# Fitting a minibinder to a cyclic nucleotide-binding domain protein

An arginine stood out in this site on a cyclic nucleotide-binding domain-containing protein from Rhodobacterales. Set beside a cluster of leucines, it offered a binder both a hydrocarbon stem to lean on and a charged tip for hydrogen bonds. The structures described here were computed, and every effect on binding came from calculation rather than measurement.

Target sequence: MKSKKDINIWDPNEIVYKAGDKSVSAYLVLDGSAEIISADGVKLNSFGPNELFGEASLVLKSDRTVSVVAGPTGLSAKVISSANLRKRLQKDVFLSALVRKLETRLITANQKIDALSQKTKKSK

Starting binder, 67 residues: MSEAIRELRKMLEELEEMVAFLADEPKEVSSSSSDDDDEDTRIIIMMLIRELRKTMERLEKLIEALS

In silico complex, binder last:
């Protein structure tokens, strides 16, 4: 039986992924740090232990929009595949229903924000 | 316009309540680290909180722009 805890370790400054890569997993930092780098090479953010990165839509469809590299002391993180998270949701009807309900509320809120933002930009 | 701002502030309050609900679980006990299903649930909740906070940030910026 394979272990369900996949842990990867990166050396200092090693590339975790690049902007444009397909998003197939998220990462939970266990030790060290993950440094978020824009396509222009600017450091945007840093994530430390017990923080999550790379969680781009589990519902679908975003290529990585930023690059991530291991920090100056390296990085160890639990690799969380989107396929495994979907399997977890399929096992737990209550958790799946909660996730769907909150995502629906998020979609509704973002749609209203987008609509109002467009109106304020257009002089209507 | 003030009605639109009030509606947006109400949406912000609702999102804040959802984050508080998700973050306010009685899980001060760290003995659950040996259960993979509990850890996966925690990760899913963390992802939900992050999405809620991103939306809250967008909403706060819009309210500020309209104010």
């Amino acid at each position: 039986m394979k272990s369900k805890k996949d842990i990867n370790i990166w050396d200092p400054n090693e590339i975790v992924y690049k902007a444009g890569d397909k998003s197939v997993s998220a990462y939970l930092v266990l030790d060290g740090s993950a440094e978020i780098i824009s396509a222009d090479g600017v450091k945007l953010n840093s994530f430390g232990p017990n923080e999550l990165f790379g969680e781009a839509s589990l519902v679908l469809k975003s290529d990585r929009t930023v690059s991530v590299v291991a920090g100056p002391t390296g990085l160890s993180a639990k690799v969380i595949s989107s396929a495994n998270l979907r399997k977890r949701l399929q096992k737990d009807v209550f958790l799946s229903a909660l996730v769907r309900k909150l995502e629906t509320r998020l979609i509704t809120a973002n749609q209203k924000i987008d609509a109002l933002s467009q109106k304020t930009k257009k002089s209507k | 316009m003030s009605e639109a701002i009030r509606e947006l502030r109400k949406m912000l309050e609702e999102l804040e309540e959802m984050v508080a609900f998700l973050a306010d679980e009685p899980k001060e006990v760290s003995s659950s680290s040996s259960d993979d299903d509990d850890e996966d649930t925690r990760i899913i909740i963390m992802m939900l909180i992050r999405e809620l906070r991103k939306t809250m940030e967008r909403l706060e910026k819009l309210i500020e722009a309209l104010s």

The binder's second helix ran past that arginine, R88, toward target E55 and I113, while its first helix lay along target L102 to L116. Each variant was made from and compared with the working design, the best so far, and only improvements were carried forward. All changes were to the binder.

## D40→E + I43→E

Early in the second helix, D40 rested against target R88 and I43 against target I80. Turning both into glutamate was predicted to weaken binding. No reliable pose emerged, though a charge facing nonpolar I80 was a plausible liability.

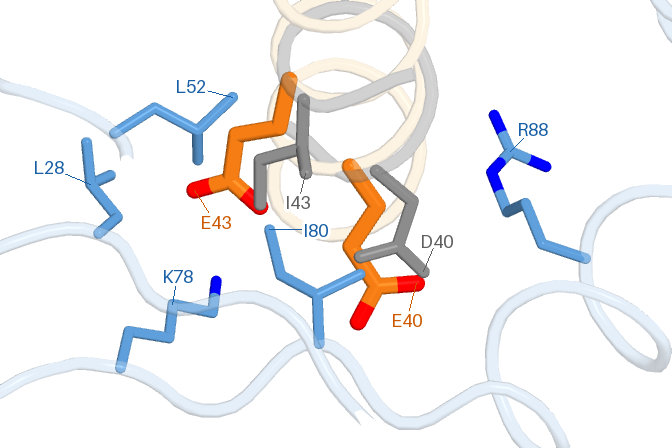
D40→E + I43→E near target I80 and R88, with old side chains gray, new ones orange and target residues blue. Throughout, dashed lines are the polar contacts of just the one model drawn; some don't hold up in repeat predictions, and the text doesn't count them.

## D40→Y + I44→K + L59→Q

D40 and I44 both met target R88, I44 also nestled among target L85, L89 and L95, and L59 touched target I113. Predicted affinity was lower, and the binder's placement became uncertain. Burying lysine among leucines may have been costly, but its effect was not isolated.

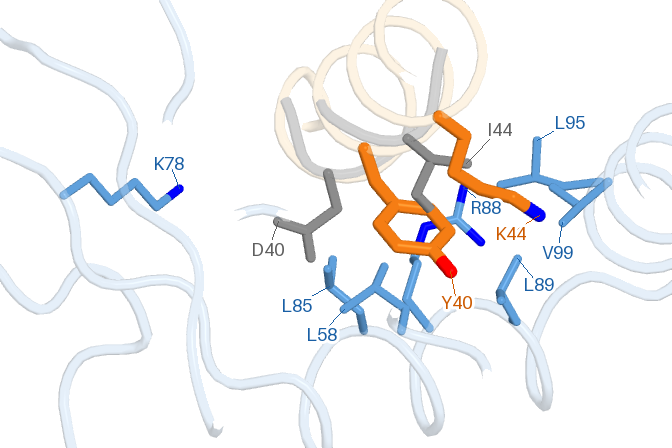
I44→K + D40→Y, overlaid on the earlier pose, near target L85, R88, L89 and L95.

## D36→E + R42→V

These second-helix residues were peripheral: D36 grazed target K4 and K5, and R42 grazed target L28 and N50. Predicted affinity was essentially unchanged. Neither replacement held a lasting contact, suggesting that little depended on these positions.

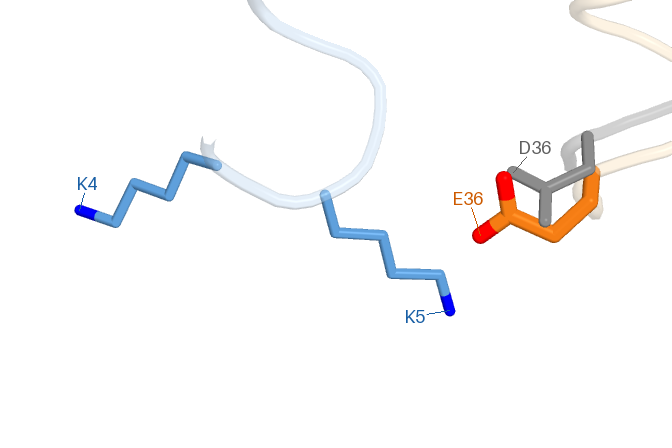
D36→E beside target K4 and K5.

## I44→T + R58→I

I44 occupied the leucine cluster, while R58, farther along, hydrogen-bonded to target N110, lay against I113 and paired with D114. The variant was a poorer predicted binder and could not be placed with confidence. Threonine offers less nonpolar surface, and isoleucine cannot supply arginine's polar bonds, so either might have hurt.

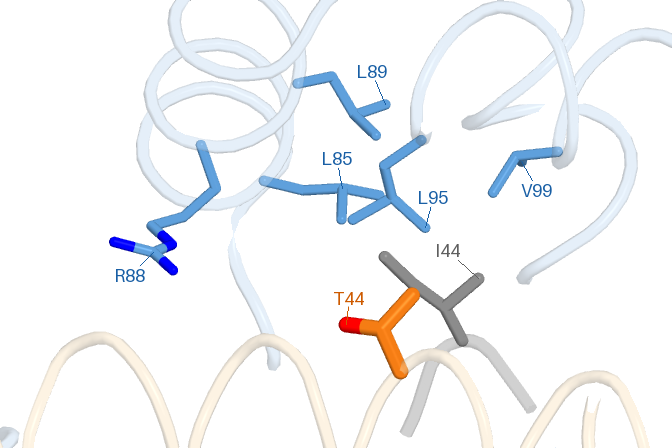
I44→T among target L85, R88, L89 and L95.

## M18→D

In the first helix, M18 lay against target L102 and R105. With aspartate there, predicted affinity was higher. D18 still touched L102 and formed a salt bridge with R105, which also gained a contact with binder L15. A complementary charge probably suited this arginine better than packing alone. This became the working design.

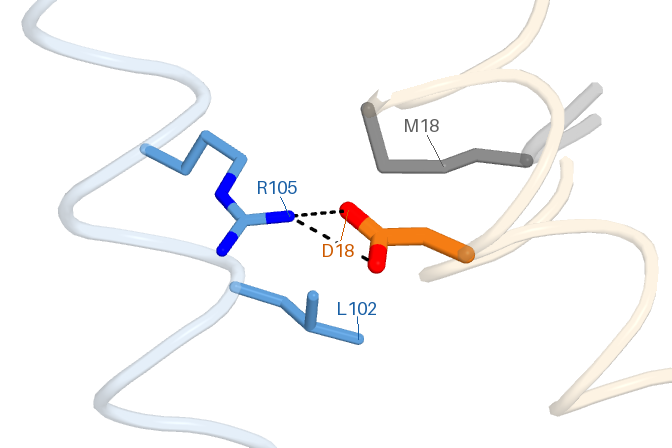
M18→D beside target L102 and R105.

## L59→F

Late in the second helix, L59 met target I113. Phenylalanine was predicted to weaken binding. The ring reached target A109 as well as I113, but binder R50 lost its hydrogen bond to the backbone of target L52. The added bulk may have disturbed the seating of the helix.

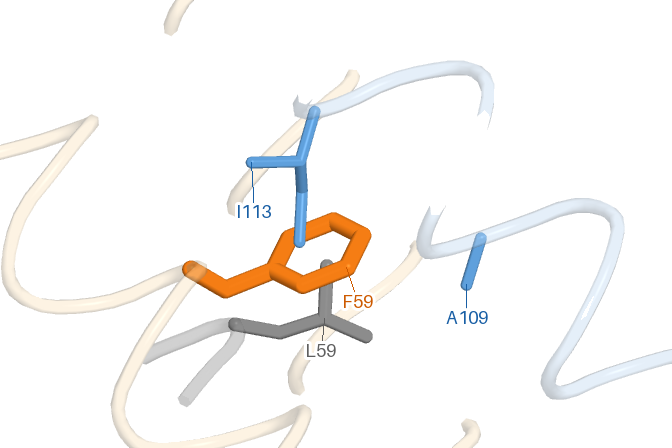
L59→F beside target A109 and I113.

## M11→V + L15→F

On the first helix, M11 contacted target A109 and K112, and L15 contacted target R105. The pair left predicted affinity about the same. F15 spread across target R105, L106 and A109, whereas V11 only brushed A109 and binder L22 parted from target L102. Gains and losses may have cancelled.

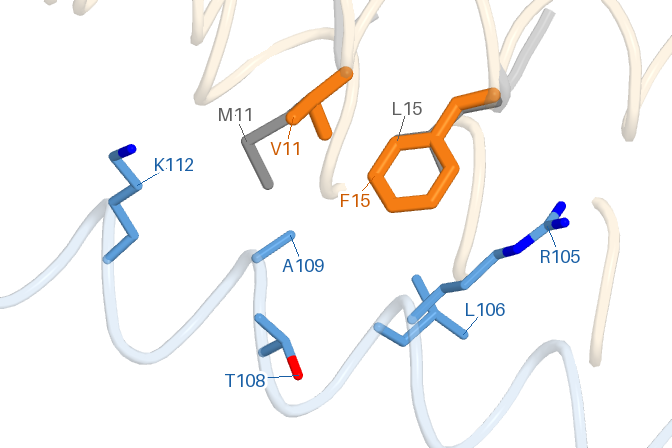
M11→V + L15→F along target R105, L106, A109 and K112.

## L22→A + L66→E

L22 in the first helix leaned on target L102, while L66, near the binder's end, scarcely reached target T120. The result was a much poorer predicted binder with no dependable pose. Such modest contacts did not explain so large a loss; the leucines may also have supported the binder's own fold.

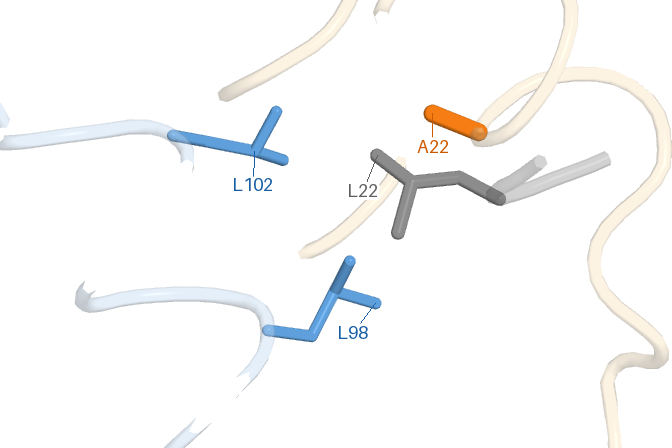
L22→A near target L98 and L102.

## L15→P + F21→L + R58→E

L15 touched target R105, F21 touched target L98, and R58 engaged target N110, I113 and D114. Predicted affinity was far lower, with the arrangement of the complex unresolved. Proline tends to break helices, and glutamate would face the like charge of D114, making both reasonable suspects.

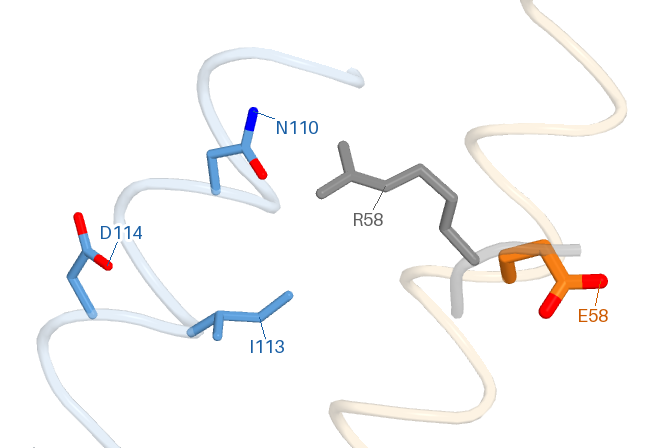
R58→E facing target N110, I113 and D114.

## M11→Y + R50→K + L52→A

M11 rested on target A109 and K112. R50 paired with target E55 and contacted target L52, hydrogen-bonding to its backbone, while the binder's own L52 touched target L106. Together, the changes were predicted to strengthen binding, and all were kept.

Y11 extended the packing to target T108, K50 preserved both polar bonds, and A52 largely withdrew from L106. Binder L15 now reached L106, and binder E14 formed a salt bridge with target R105. The smaller alanine perhaps let the first helix settle closer, although this variant could not apportion the credit.

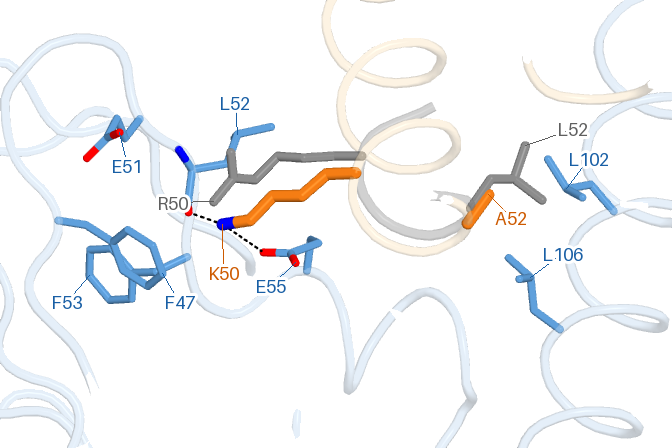
R50→K + L52→A with target L52, E55 and L106.

## M47→I + L48→A

Midway along the second helix, M47 reached target L52, E55, L58, V59 and L85, and L48 met target V99 and L102. This variant was a poorer predicted binder. I47 retained only L52 and E55, and A48 hardly reached L102. The shorter side chains probably left the hydrophobic centre underfilled.

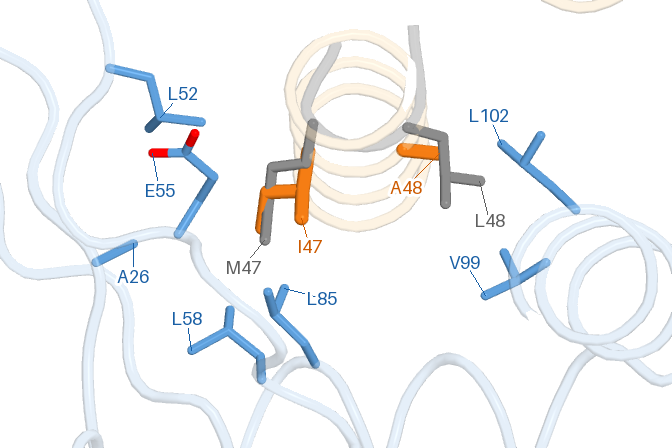
M47→I + L48→A near target L52, E55, L58, V99 and L102.

## L8→Y + T41→Q + R58→Q

L8 touched target L116, T41 hydrogen-bonded to target R88 and lay on L95, and R58 bridged target N110 and D114. The combination was predicted to weaken binding greatly, and gave no trustworthy pose. Neutral glutamine cannot replace the salt bridge to D114, which may have contributed.

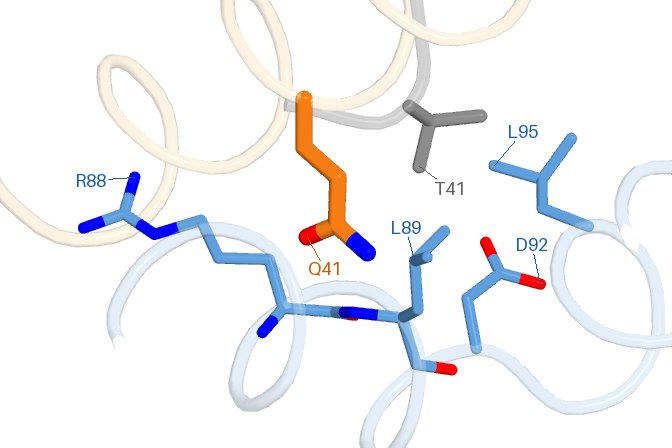
T41→Q near target R88 and L95.

## A52→V

Binder A52 made only glancing contact with target L106. With valine, predicted affinity was lower. V52 did pack against L106, but binder E14 lost its salt bridge to target R105, and binder M47 left target L58. This supported the idea that a small residue here allowed better contacts elsewhere.

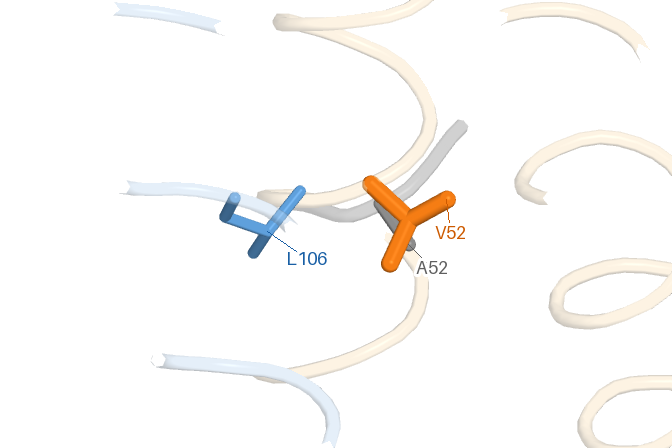
A52→V beside target L106.

## E7→W + D37→E + L48→W

E7 paired with target K112, D37 engaged target R88 and K91, and L48 sat against target V99 and L102. The variant was a far poorer predicted binder, whose position remained in doubt. Tryptophan at position 7 could not keep the salt bridge, and at 48 it may have been too large.

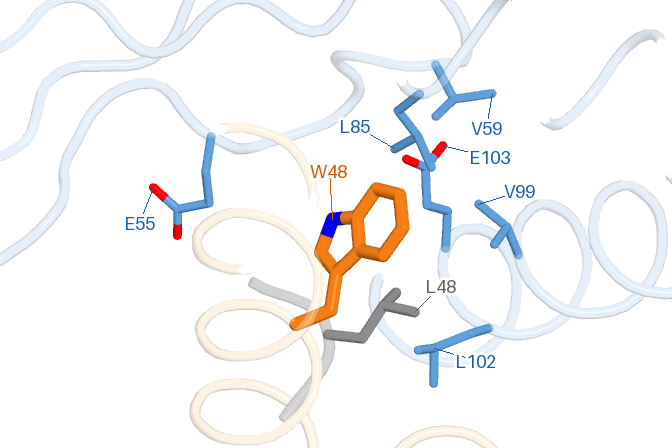
L48→W among target V59, V99, L102 and E103.

## L8→Y + D18→E + L48→M

L8 met target L116, D18 touched target L102 and paired with R105, and L48 contacted target V99 and L102. Predicted affinity was much lower. Yet Y8 added target K112, E18 paired with both target K101 and R105, and M48 added target V59 and E103. Binder Y11, F21 and M47 lost contact with target T108, L98 and V59, respectively. Longer side chains may have displaced their neighbours, but the contacts did not fully explain the drop.

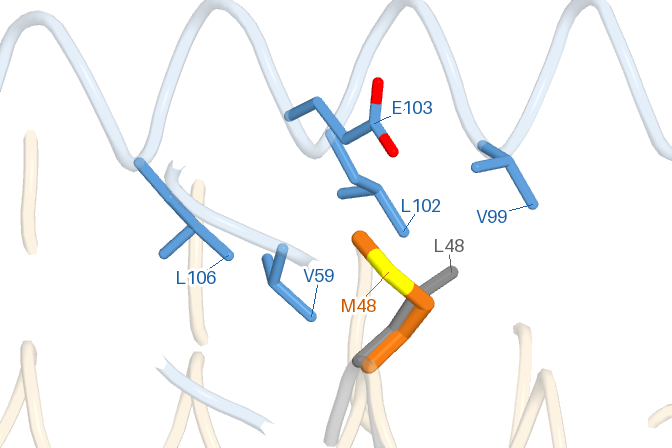
L48→M among target V59, V99, L102 and E103.

## F21→M + D36→Y + M47→F

F21 lay on target L98, D36 skimmed the target's N-terminus, and M47 filled the central hollow. These changes were predicted to weaken binding. M21 kept L98 and Y36 found no stable partner, while F47 missed target L58, V59 and L85. The binder shifted, and its D37 let go of target R88 and K91. A rigid ring probably fitted the hollow less well than flexible methionine.

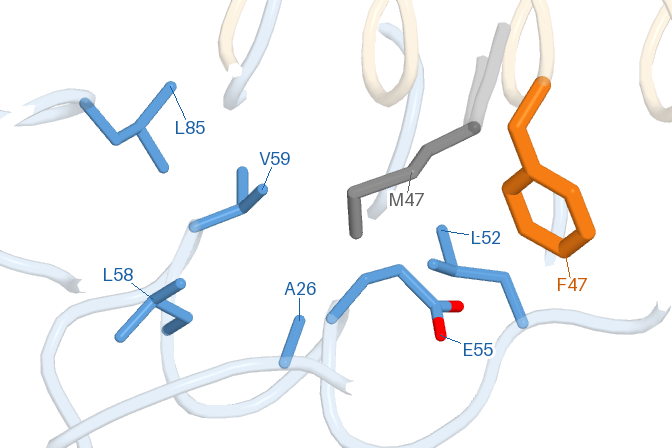
M47→F near target L52, E55, L58, V59 and L85.

## D40→F + A52→R + L59→E

Along the second helix, D40 touched target R88, A52 just reached target L106, and L59 met target I113. Predicted affinity was far lower, and no convincing pose was found. Both new charges would have faced nonpolar side chains, a likely penalty that left the role of F40 unknown.

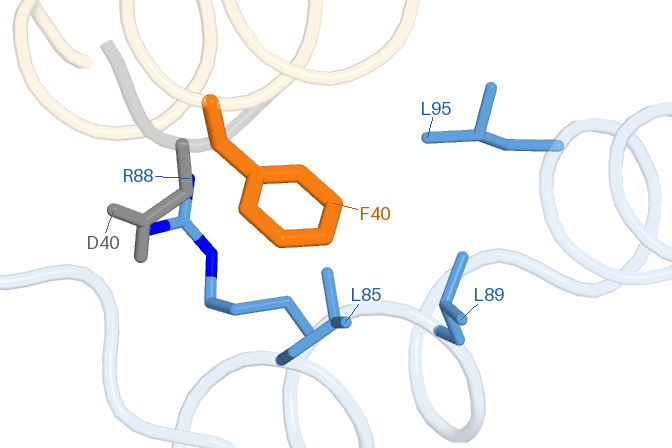
D40→F near target L85, R88 and L89.

## L8→V + D40→L

L8 rested against target L116, and D40 against target R88. The variant was a better predicted binder and became the working design. V8 nearly lost contact with L116, while L40 stayed on R88. Leucine may have suited the arginine's hydrocarbon stem, but the contacts showed no clear gain and neither change was tested alone.

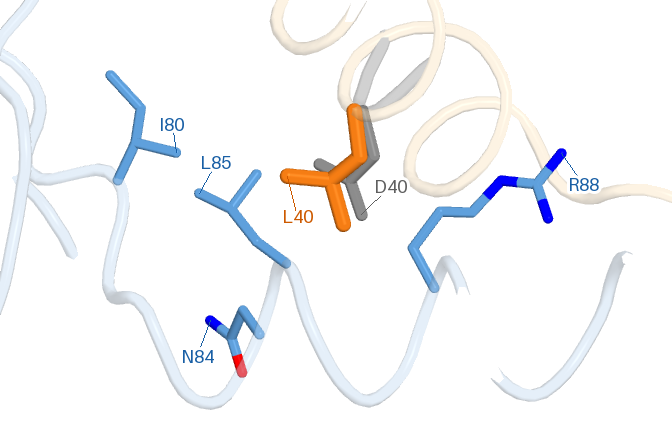
D40→L near target I80, N84, L85 and R88.

## The resulting design

The best design combined L8→V + M11→Y + M18→D + D40→L + R50→K + L52→A. Its predicted affinity was far higher than that of the starting binder, and its interface was modelled with confidence.

Final sequence: MSEAIREVRKYLEELEEDVAFLADEPKEVSSSSSDDDDELTRIIIMMLIKEARKTMERLEKLIEALS

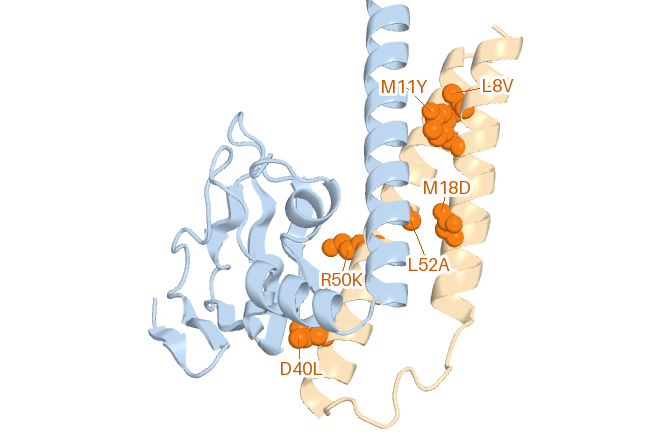
The whole final complex, with the target pale blue, the binder pale orange and side chains that differ from the start as orange spheres.

## What the target asked of a binder

The predictions favored a closely fitted hydrophobic stripe on the second helix: I44 against target L85 and L89, flexible M47 against target L58 and V59, L48 against target V99 and L102, and L59 against target I113. Leucine was preferred to phenylalanine at binder position 59, and alanine to valine at 52. Y11 and L40 belonged to favorable combinations, although their separate contributions were unknown.

Around that stripe, the models favored complementary charges. The clearest case was D18, later joined by E14, opposite target R105. Binder K50 and K54 paired with target E55, R58 with target D114, and E7 with target K112, while binder T41 and the backbone of D37 hydrogen-bonded to target R88.

Mostly on the evidence of combined changes, the predictions argued against placing charges on nonpolar patches, shortening the central side chains, putting proline in a helix, or replacing binder R58. Extra bulk also called for caution, since a side chain that touched more of the target often coincided with lost contacts elsewhere.